# Reading an acidic site: an antibody Fv against a Halobellus DUF7344 domain

At the heart of this site is an aspartate, the first residue of a short charged run: aspartate, glutamate, lysine, glutamate. What should an antibody place against it, and against the greasy and basic surfaces nearby? The target is a DUF7344 domain-containing protein from Halobellus, and the binder is an antibody Fv, a heavy-chain and a light-chain variable domain.

Structures and outcomes here are all computed: a structure prediction model's view of the interface sets each ranking, and no assay has tested any of them.

Target: MVYSRNGADSSAERREDSEQLADDQLYQALASRTRRRLLFFLLDEKESTVETVATVLAGWNADETGSMSTAADRDKILLELSHNHLPRLEEAGLLSYDRQGGDLRIERLDPLLAALVSKSVDSERMPES

Starting design, the first reference: VH: QVQLTESGPGLVAPSQSLSITCTVSGFSLTGYGLHWVRQPPGKGLEWLVVIRTSGKKYYNSALKSRLSISKDNSKSQVFLKMNSLQTDDTAMYYCARSLRHPYWGQGTTLTVSS VL: DIELTQSPATLSVTPGDSVSLSCRASQSVYANLHWYQQKSHESPRLLIKYIILLDSGIPSRFSGSGSGTDFTLSINSVETEDFGMYFCQQDQSHPYTFGGGTKLEIK

In silico complex, binder last:
């Protein structure tokens, strides 16, 4: 893990861009509860499919509301993943997505990023203590 | 609340098969993978196998030919089977949930002795 | 398979001492290195995930550091409740593996 803090001008742009944390796409990718949960799941499972992820997320939503997960719930999430969430995560370099087979694999993440994702989801599941 | 409980035969003769059950409550097996880990007396932890939410299975390389894992989501149960038992398979056997809030069962002891 | 080598095998200390436990991986495990504690007659307990993140309820005297293949668990001012076994574990790739453990015992 390398950190550089020097306030350098345009000649230092490439180093700061390559350090990942200056990348706006990363923060935009993390600005969604759904995308953080997806990353959290993949950090543990390592690889999965779009269909499995949609099923798991639908089940987690149902658990929160005390309801039953339906095929319609899963299908709605599947479309959101395919058209919005997965493209954003892939563009940010956080996962690879094989559209033909629906396969997903988490990219290696900086320890601070992995910790952030994990803590974010942990905080959702402990809303009051 | 999340709970995992292992149950098994306790004592088995060499060359026979082991069947151990992990019964879970407080979460659905459709949303979480489940691992088996063993610990011989006085020794360290050895990861055995995981069954993922997708049904995919990954095994300890040295034990793959003797291990199988399956689950029944409706019964909230995961089953570990090991063939051709030997005395060095004597250990505490644990099941554990695969998310980064790992919950472990209390374990069940298997003794392989003639 | 990724082999995790822990050292020392046994560390004898007096309460109040500060200690560091080493875990080395046979190849890079990136951020996917975690630490467990196991006390006598108990199941393993997660202490630290992703090298640095303390699990919920773990005292701040525990900390983790390292990168790639070389990792350290530090305990600042050991308390009597800290004696037991410590294992590192990697989940970068299957099969998942544990280190052989370090026993922390009272001197």
């Amino acid at each position: 893990m390398v950190y550089s803090r020097n306030g350098a001008d345009s000649s230092a742009e490439r180093r700061e861009d390559s350090e990942q944390l200056a990348d706006d796409q990363l923060y935009q990718a993390l600005a969604s509860r759904t995308r953080r949960r997806l990353l959290f799941f993949l950090l543990d499972e390592k690889e999965s499919t779009v269909e499995t992820v949609a099923t798991v997320l639908a089940g987690w939503n149902a658990d929160e509301t005390g309801s039953m997960s339906t095929a319609a719930d899963r299908d709605k999430i599947l479309l959101e993943l395919s058209h919005n969430h997965l493209p954003r995560l892939e563009e940010a370099g956080l996962l690879s997505y094989d559209r033909q087979g629906g396969d997903l694999r988490i990219e290696r993440l900086d320890p601070l990023l992995a910790a952030l994702v994990s803590k974010s989801v942990d905080s959702e599941r402990m809303p009051e203590s | 609340q999340v709970q995992l409980t292992e149950s098994g035969p306790g004592l088995v003769a060499p060359s026979q098969s082991l069947s151990i059950t992990c019964t879970v409550s407080g979460f659905s097996l459709t949303g979480y993978g489940l691992h088996w880990v063993r610990q011989p007396p006085g020794k360290g932890l050895e990861w055995l196998v995981v069954i993922r939410t997708s049904g995919k299975k990954y095994y300890n390389s040295a034990l793959k030919s003797r291990l199988s894992i399956s689950k029944d989501n409706s019964k909230s149960q995961v089953f570990l089977k090991m063939n051709s038992l030997q005395t060095d398979d004597t250990a505490m056997y644990y099941c554990a949930r695969s998310l980064r809030h790992p919950y472990w069962g209390q374990g069940t002891t298997l003794t392989v002795s003639s | 398979d990724i082999e995790l080598t822990q050292s020392p095998a046994t560390l004898s200390v007096t309460p109040g001492d500060s200690v560091s436990l080493s875990c080395r991986a046979s190849q890079s495990v990136y951020a996917n290195l975690h630490w467990y504690q196991q006390k006598s007659h108990e199941s393993p307990r997660l202490l630290i995930k992703y090298i640095i993140l303390l699990d919920s309820g773990i005292p701040s005297r525990f900390s983790g550091s390292g990168s790639g293949t070389d990792f350290t668990l530090s305990i600042n001012s050991v308390e009597t409740e800290d004696f037991g076994m410590y294992f590192c574990q990697q989940d970068q790739s299957h099969p998942y593996t544990f280190g052989g453990g370090t026993k922390l015992e009272i001197k």

Residues are numbered sequentially along each chain. The aspartate is the target's Asp44, and in the starting design three heavy-chain residues hydrogen-bond to it: Arg52, Ser98 and Leu99. Each design below is compared with the reference, the best design so far.

## The acidic run and CDR-H2

Heavy-chain Arg52, in CDR-H2, hydrogen-bonds to the backbone of the target's Asp44 and forms a salt bridge with Glu45, lying against it. What happens with the edit Arg52 to Pro?

Result: the design ranks far worse, and the reference stays. The model finds no reliable placement for Pro52, so no new contacts can be read. A likely reason is the lost positive charge beside acidic residues.

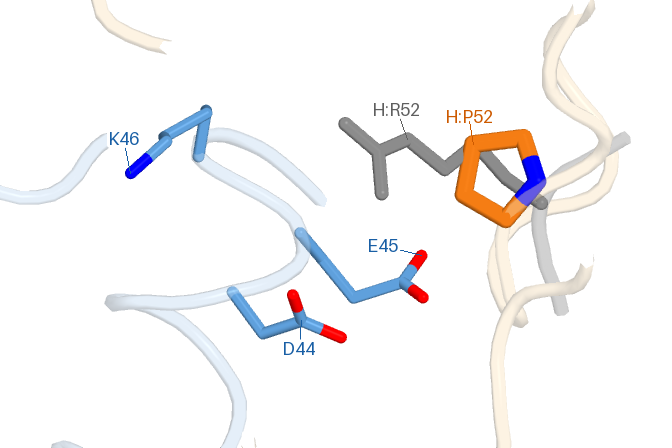
Heavy-chain Arg52 to Pro near target Asp44, Glu45 and Lys46, laid onto the earlier pose, with the old side chain gray, the new one orange and target residues blue. Throughout, dashed lines are the polar contacts of just the one model drawn; some don't hold up in repeat predictions, and the text doesn't count them.

Can a large aromatic side chain that still forms hydrogen bonds do the same job? The next design makes the edit Arg52 to Tyr, giving up the same contacts with Asp44 and Glu45.

Result: predicted binding is greatly reduced, and the reference is kept. Tyr52 has no dependable position either. Like proline, tyrosine lacks arginine's positive charge, which probably matters here.

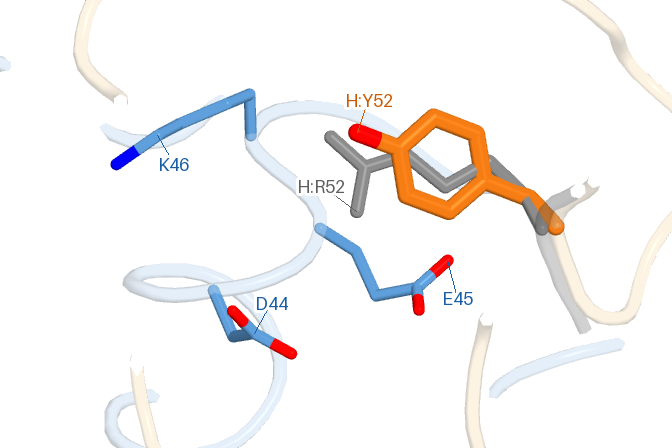
Heavy-chain Arg52 to Tyr near target Asp44, Glu45 and Lys46, laid onto the earlier pose.

Two CDR-H2 edits come together next: heavy-chain Ser54 to Glu and Tyr58 to Phe. Ser54 only grazes the target's Thr52, while Tyr58 hydrogen-bonds to Glu47. How does the pair fare?

Result: the modelled interface deteriorates badly, so the reference is unchanged. Neither new side chain is placed with confidence. Phenylalanine cannot make tyrosine's side-chain hydrogen bond, and glutamate adds negative charge near an acidic run; either could contribute, but the pair cannot separate them.

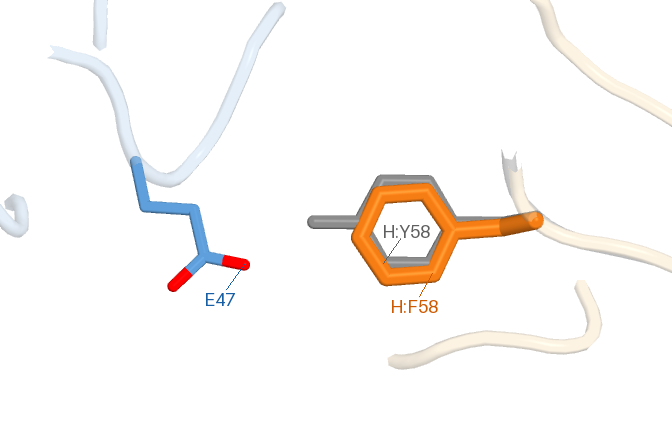
Heavy-chain Tyr58 to Phe beside target Glu47, laid onto the earlier pose.

## The light-chain side: Arg108, Ala115 and Lys119

Light-chain Tyr30, in CDR-L1, lies against the target's Arg108 and hydrogen-bonds to it. How much does that hydrogen bond count? The edit Tyr30 to Phe tests it by removing only the hydroxyl.

Result: predicted binding is essentially unchanged, and the reference stays. Phe30 still rests on Arg108 without the hydrogen bond, which suggests the aromatic ring is enough here.

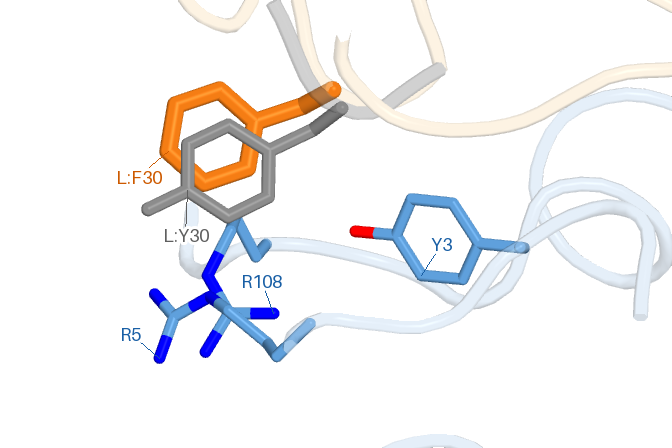
Light-chain Tyr30 to Phe near target Tyr3, Arg5 and Arg108.

In CDR-L2, light-chain Leu53 covers the target's Ala115 and Lys119. Does this spot accept a small polar residue, through the edit Leu53 to Ser?

Result: this one ranks worse, and the reference holds. The contacts of Ser53 cannot be read reliably. Serine's polarity may suit the surface beside Ala115 less well than a greasy side chain.

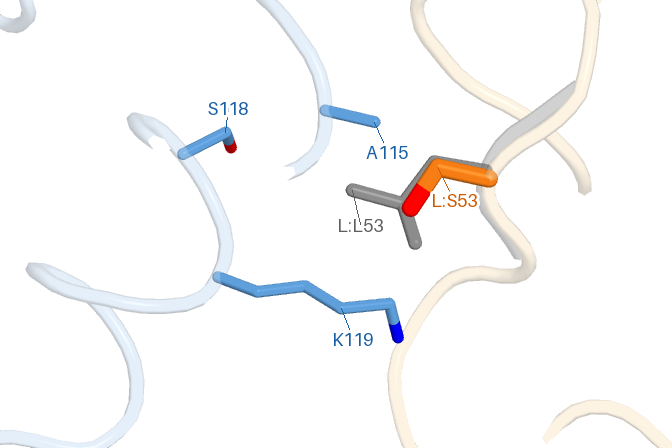
Light-chain Leu53 to Ser near target Ala115, Ser118 and Lys119.

## Trp60, Arg125 and the heavy-chain loops

Heavy-chain Tyr32, in CDR-H1, lightly touches the target's Trp60 and Arg125. What does a positive charge do there, with the edit Tyr32 to Arg?

Result: the predicted effect is strongly negative, and the reference remains. Arg32 settles into no trustworthy position. Repulsion from the target's Arg125, which carries the same charge, is a plausible reason.

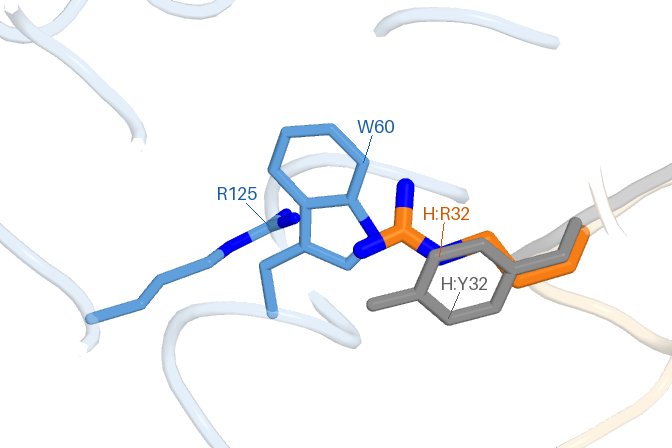
Heavy-chain Tyr32 to Arg near target Trp60 and Arg125, laid onto the earlier pose.

Heavy-chain Leu99, in CDR-H3, hydrogen-bonds to Asp44 through its own backbone and lays its side chain against the same residue. If the backbone can stay, does the side chain matter? The edit is Leu99 to Ser.

Result: the design is predicted to bind worse, so the reference is retained. Ser99 keeps the backbone hydrogen bond but loses the side-chain packing, perhaps because serine is smaller.

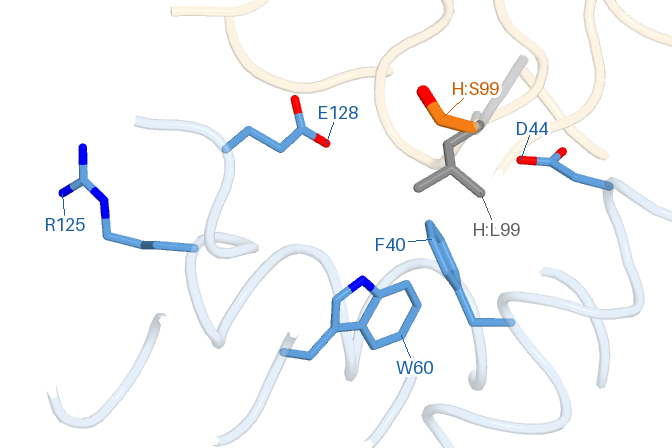
Heavy-chain Leu99 to Ser near target Phe40, Asp44, Trp60, Arg125 and Glu128.

## Where both chains meet the target

Now one edit on each chain: heavy-chain Tyr58 to Arg, and light-chain Tyr96 to Ser in CDR-L3. Tyr58 hydrogen-bonds to the target's Glu47; Tyr96 makes only slight contact with Asp44 and Lys46. Could a positive charge facing Glu47 serve better than tyrosine?

Result: the pair ranks far worse, leaving the reference in place. Neither new residue has a pose worth interpreting. Opposite charges alone do not rescue the design, and the contacts do not show which edit does the harm.

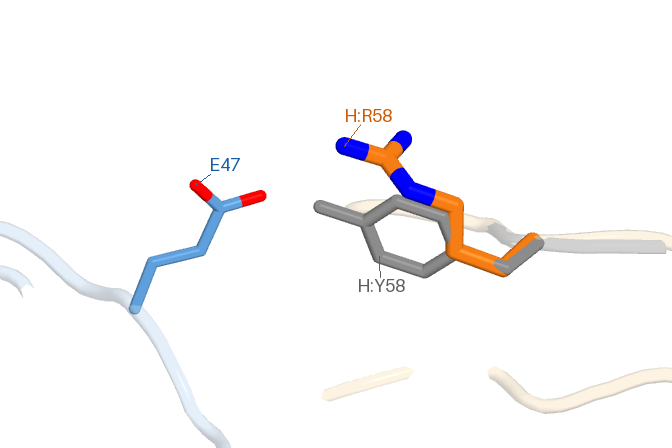
Heavy-chain Tyr58 to Arg beside target Glu47, laid onto the earlier pose.

Another pair: heavy-chain Thr53 to Asn, in CDR-H2, and light-chain Asp91 to Gly, in CDR-L3. Thr53 sits against the target's Phe41 and Val56. Asp91 forms a salt bridge and a backbone hydrogen bond with Lys46, though its charge also lies near Asp44. What is the balance?

Result: predicted binding falls sharply, and the reference does not move. The model is unsure of both new residues. Glycine cannot form the salt bridge to Lys46, a possible cause, but the asparagine edit is not isolated from it.

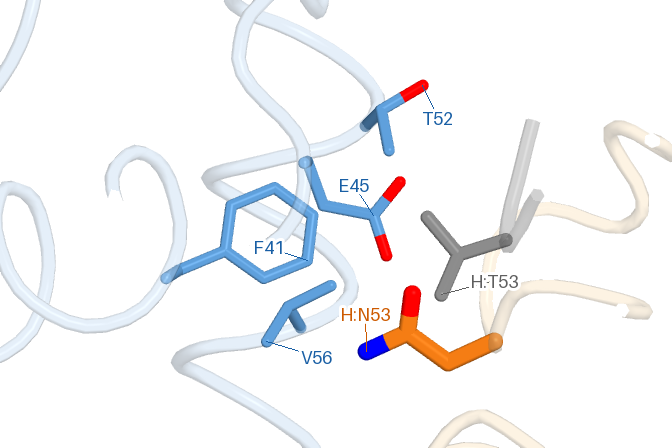
Heavy-chain Thr53 to Asn near target Phe41, Glu45, Thr52 and Val56.

Can two larger side chains be trimmed at once? This design combines heavy-chain Arg100 to Ala, in CDR-H3, with light-chain Ile51 to Ala, in CDR-L2. Arg100 lies against the target's Phe40, Leu43 and Asp44, and Ile51 against Pro111.

Result: the ranking is about the same, so the reference stays. Ala100 keeps only Phe40, and Ala51 has no lasting contact. Light-chain Ile52 now reaches Pro111, which may offset part of the loss.

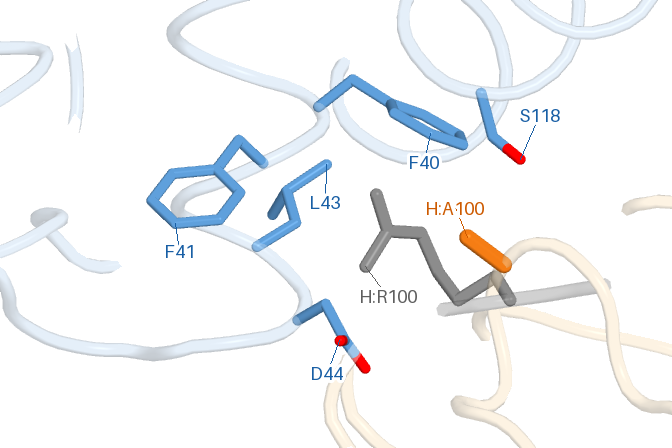
Heavy-chain Arg100 to Ala near target Phe40, Phe41, Leu43, Asp44 and Ser118.

## The Val56, Gly59 and Trp60 surface

Heavy-chain Gly31, in CDR-H1, has no side chain and just brushes the target's Phe41, Val56 and Trp60. What does a greasy side chain do here, with the edit Gly31 to Leu?

Result: the modelled interface improves, and this design becomes the new reference. Leu31 nestles against Val56, Gly59 and Trp60, and light-chain Tyr50 gains contact with Ala115. Leucine probably helps by covering nonpolar surface that glycine leaves open.

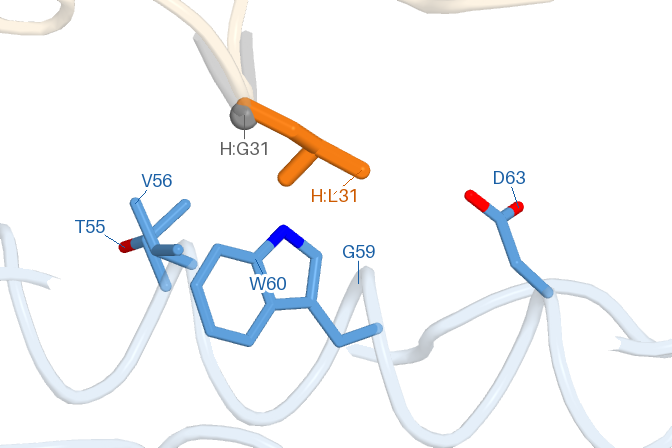
Heavy-chain Gly31 to Leu near target Thr55, Val56, Gly59, Trp60 and Asp63.

## CDR-H3 and the Ala115 to Lys119 surface

In this new reference, heavy-chain Leu99 no longer has a lasting contact with the target. Is the position now free to change? The edit is Leu99 to Pro.

Result: it ranks worse, and the reference with Leu31 is kept. Pro99 makes no steady contact either, while heavy-chain Thr53 loses Phe41. Position 99's own contacts do not explain the drop; proline's rigidity may disturb the loop.

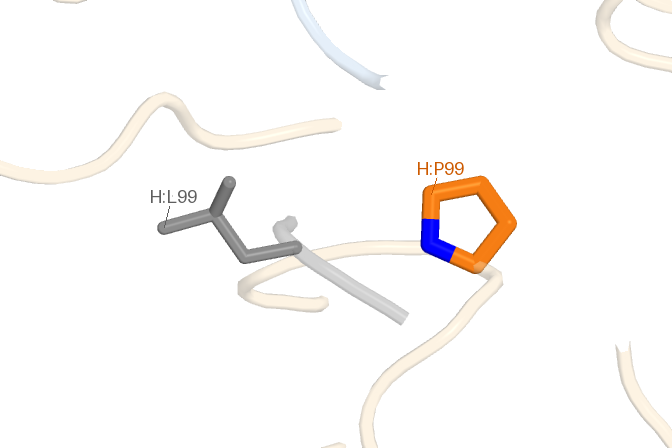
Heavy-chain Leu99 to Pro, with the old binder laid onto the new pose and no target residue close enough to be drawn.

The next pair is heavy-chain Arg100 to Thr and light-chain Leu53 to Ala. In the reference, Arg100 lies against Asp44 and forms a salt bridge with it, while Leu53 covers Ala115 and Lys119. Can smaller side chains hold both places?

Result: the predicted effect is positive, and the pair is carried forward as the new reference. Thr100 hydrogen-bonds to Asp44, and Ala53 still touches Ala115 and Lys119. The backbone of light-chain Leu54 gains a hydrogen bond to Lys119, while Tyr50 loses Ala115. These mixed changes do not fully explain the gain or divide the credit.

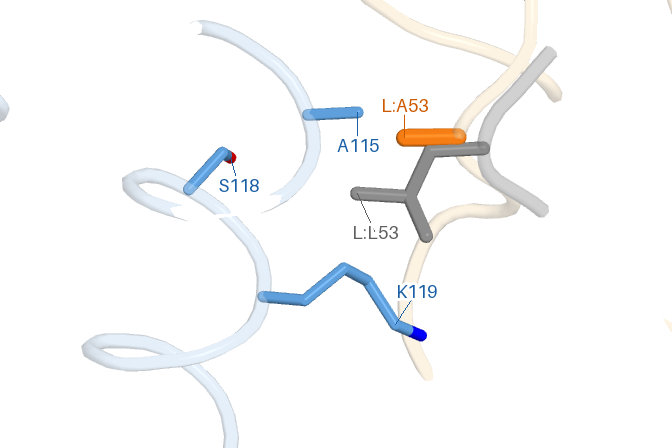
Light-chain Leu53 to Ala near target Ala115, Ser118 and Lys119.

## Arg108 and CDR-L3

Light-chain Gln92, in CDR-L3, makes faint contact with the target's Arg108. What does a negative charge change, with the edit Gln92 to Glu?

Result: the design is predicted to bind better and becomes the reference. Glu92 forms a salt bridge with Arg108, the likely reason, since opposite charges attract. Light-chain Asn32 gains a hydrogen bond to Lys46, while Tyr30 loses its hydrogen bond to Arg108. Heavy-chain Arg52 shifts its hydrogen bond from the backbone of Asp44 to that of Glu45.

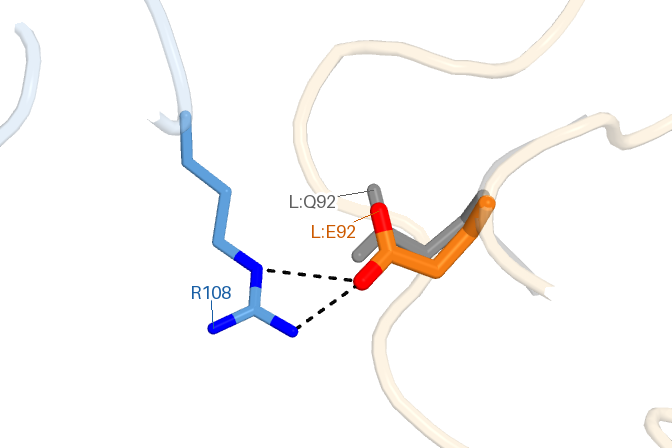
Light-chain Gln92 to Glu beside target Arg108.

This is the best design overall, and it ranks far better than the start. It carries heavy-chain Leu31 and Thr100, and light-chain Ala53 and Glu92.

Best design: VH: QVQLTESGPGLVAPSQSLSITCTVSGFSLTLYGLHWVRQPPGKGLEWLVVIRTSGKKYYNSALKSRLSISKDNSKSQVFLKMNSLQTDDTAMYYCARSLTHPYWGQGTTLTVSS VL: DIELTQSPATLSVTPGDSVSLSCRASQSVYANLHWYQQKSHESPRLLIKYIIALDSGIPSRFSGSGSGTDFTLSINSVETEDFGMYFCQQDESHPYTFGGGTKLEIK

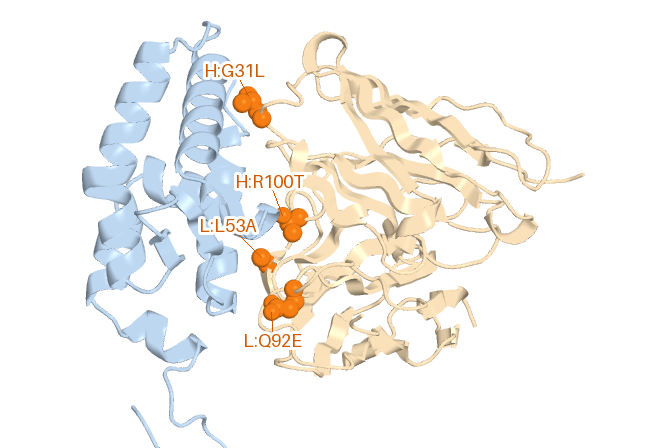
The whole complex, with the target pale blue, the binder pale orange and the side chains that differ from the start as orange spheres.

## What this target wants from a binder

Around Asp44 and Glu45, the predictions favor keeping heavy-chain Arg52; neither proline nor tyrosine replaces it. Position 100 is more tolerant: threonine and alanine both appear in designs that hold or gain rank, though always beside a second edit. Leucine is favored at heavy-chain 99 over serine or proline, even when its contacts are weak.

For the surface around Val56 and Trp60, the predictions favor a greasy side chain at heavy-chain 31. They disfavor arginine at 32, near Arg125.

On the light chain, an acid at 92 suits Arg108, and an aromatic ring at 30 suffices beside it. Position 53 appears to prefer a nonpolar residue: serine ranks worse, while alanine is accepted alongside Thr100.

Heavy-chain Tyr58, facing Glu47, and light-chain Asp91, facing Lys46, look worth keeping, but their edits are tested only in pairs, so that advice is tentative. Above all, the predictions favor matching charge to charge and grease to grease, and avoiding like charges face to face.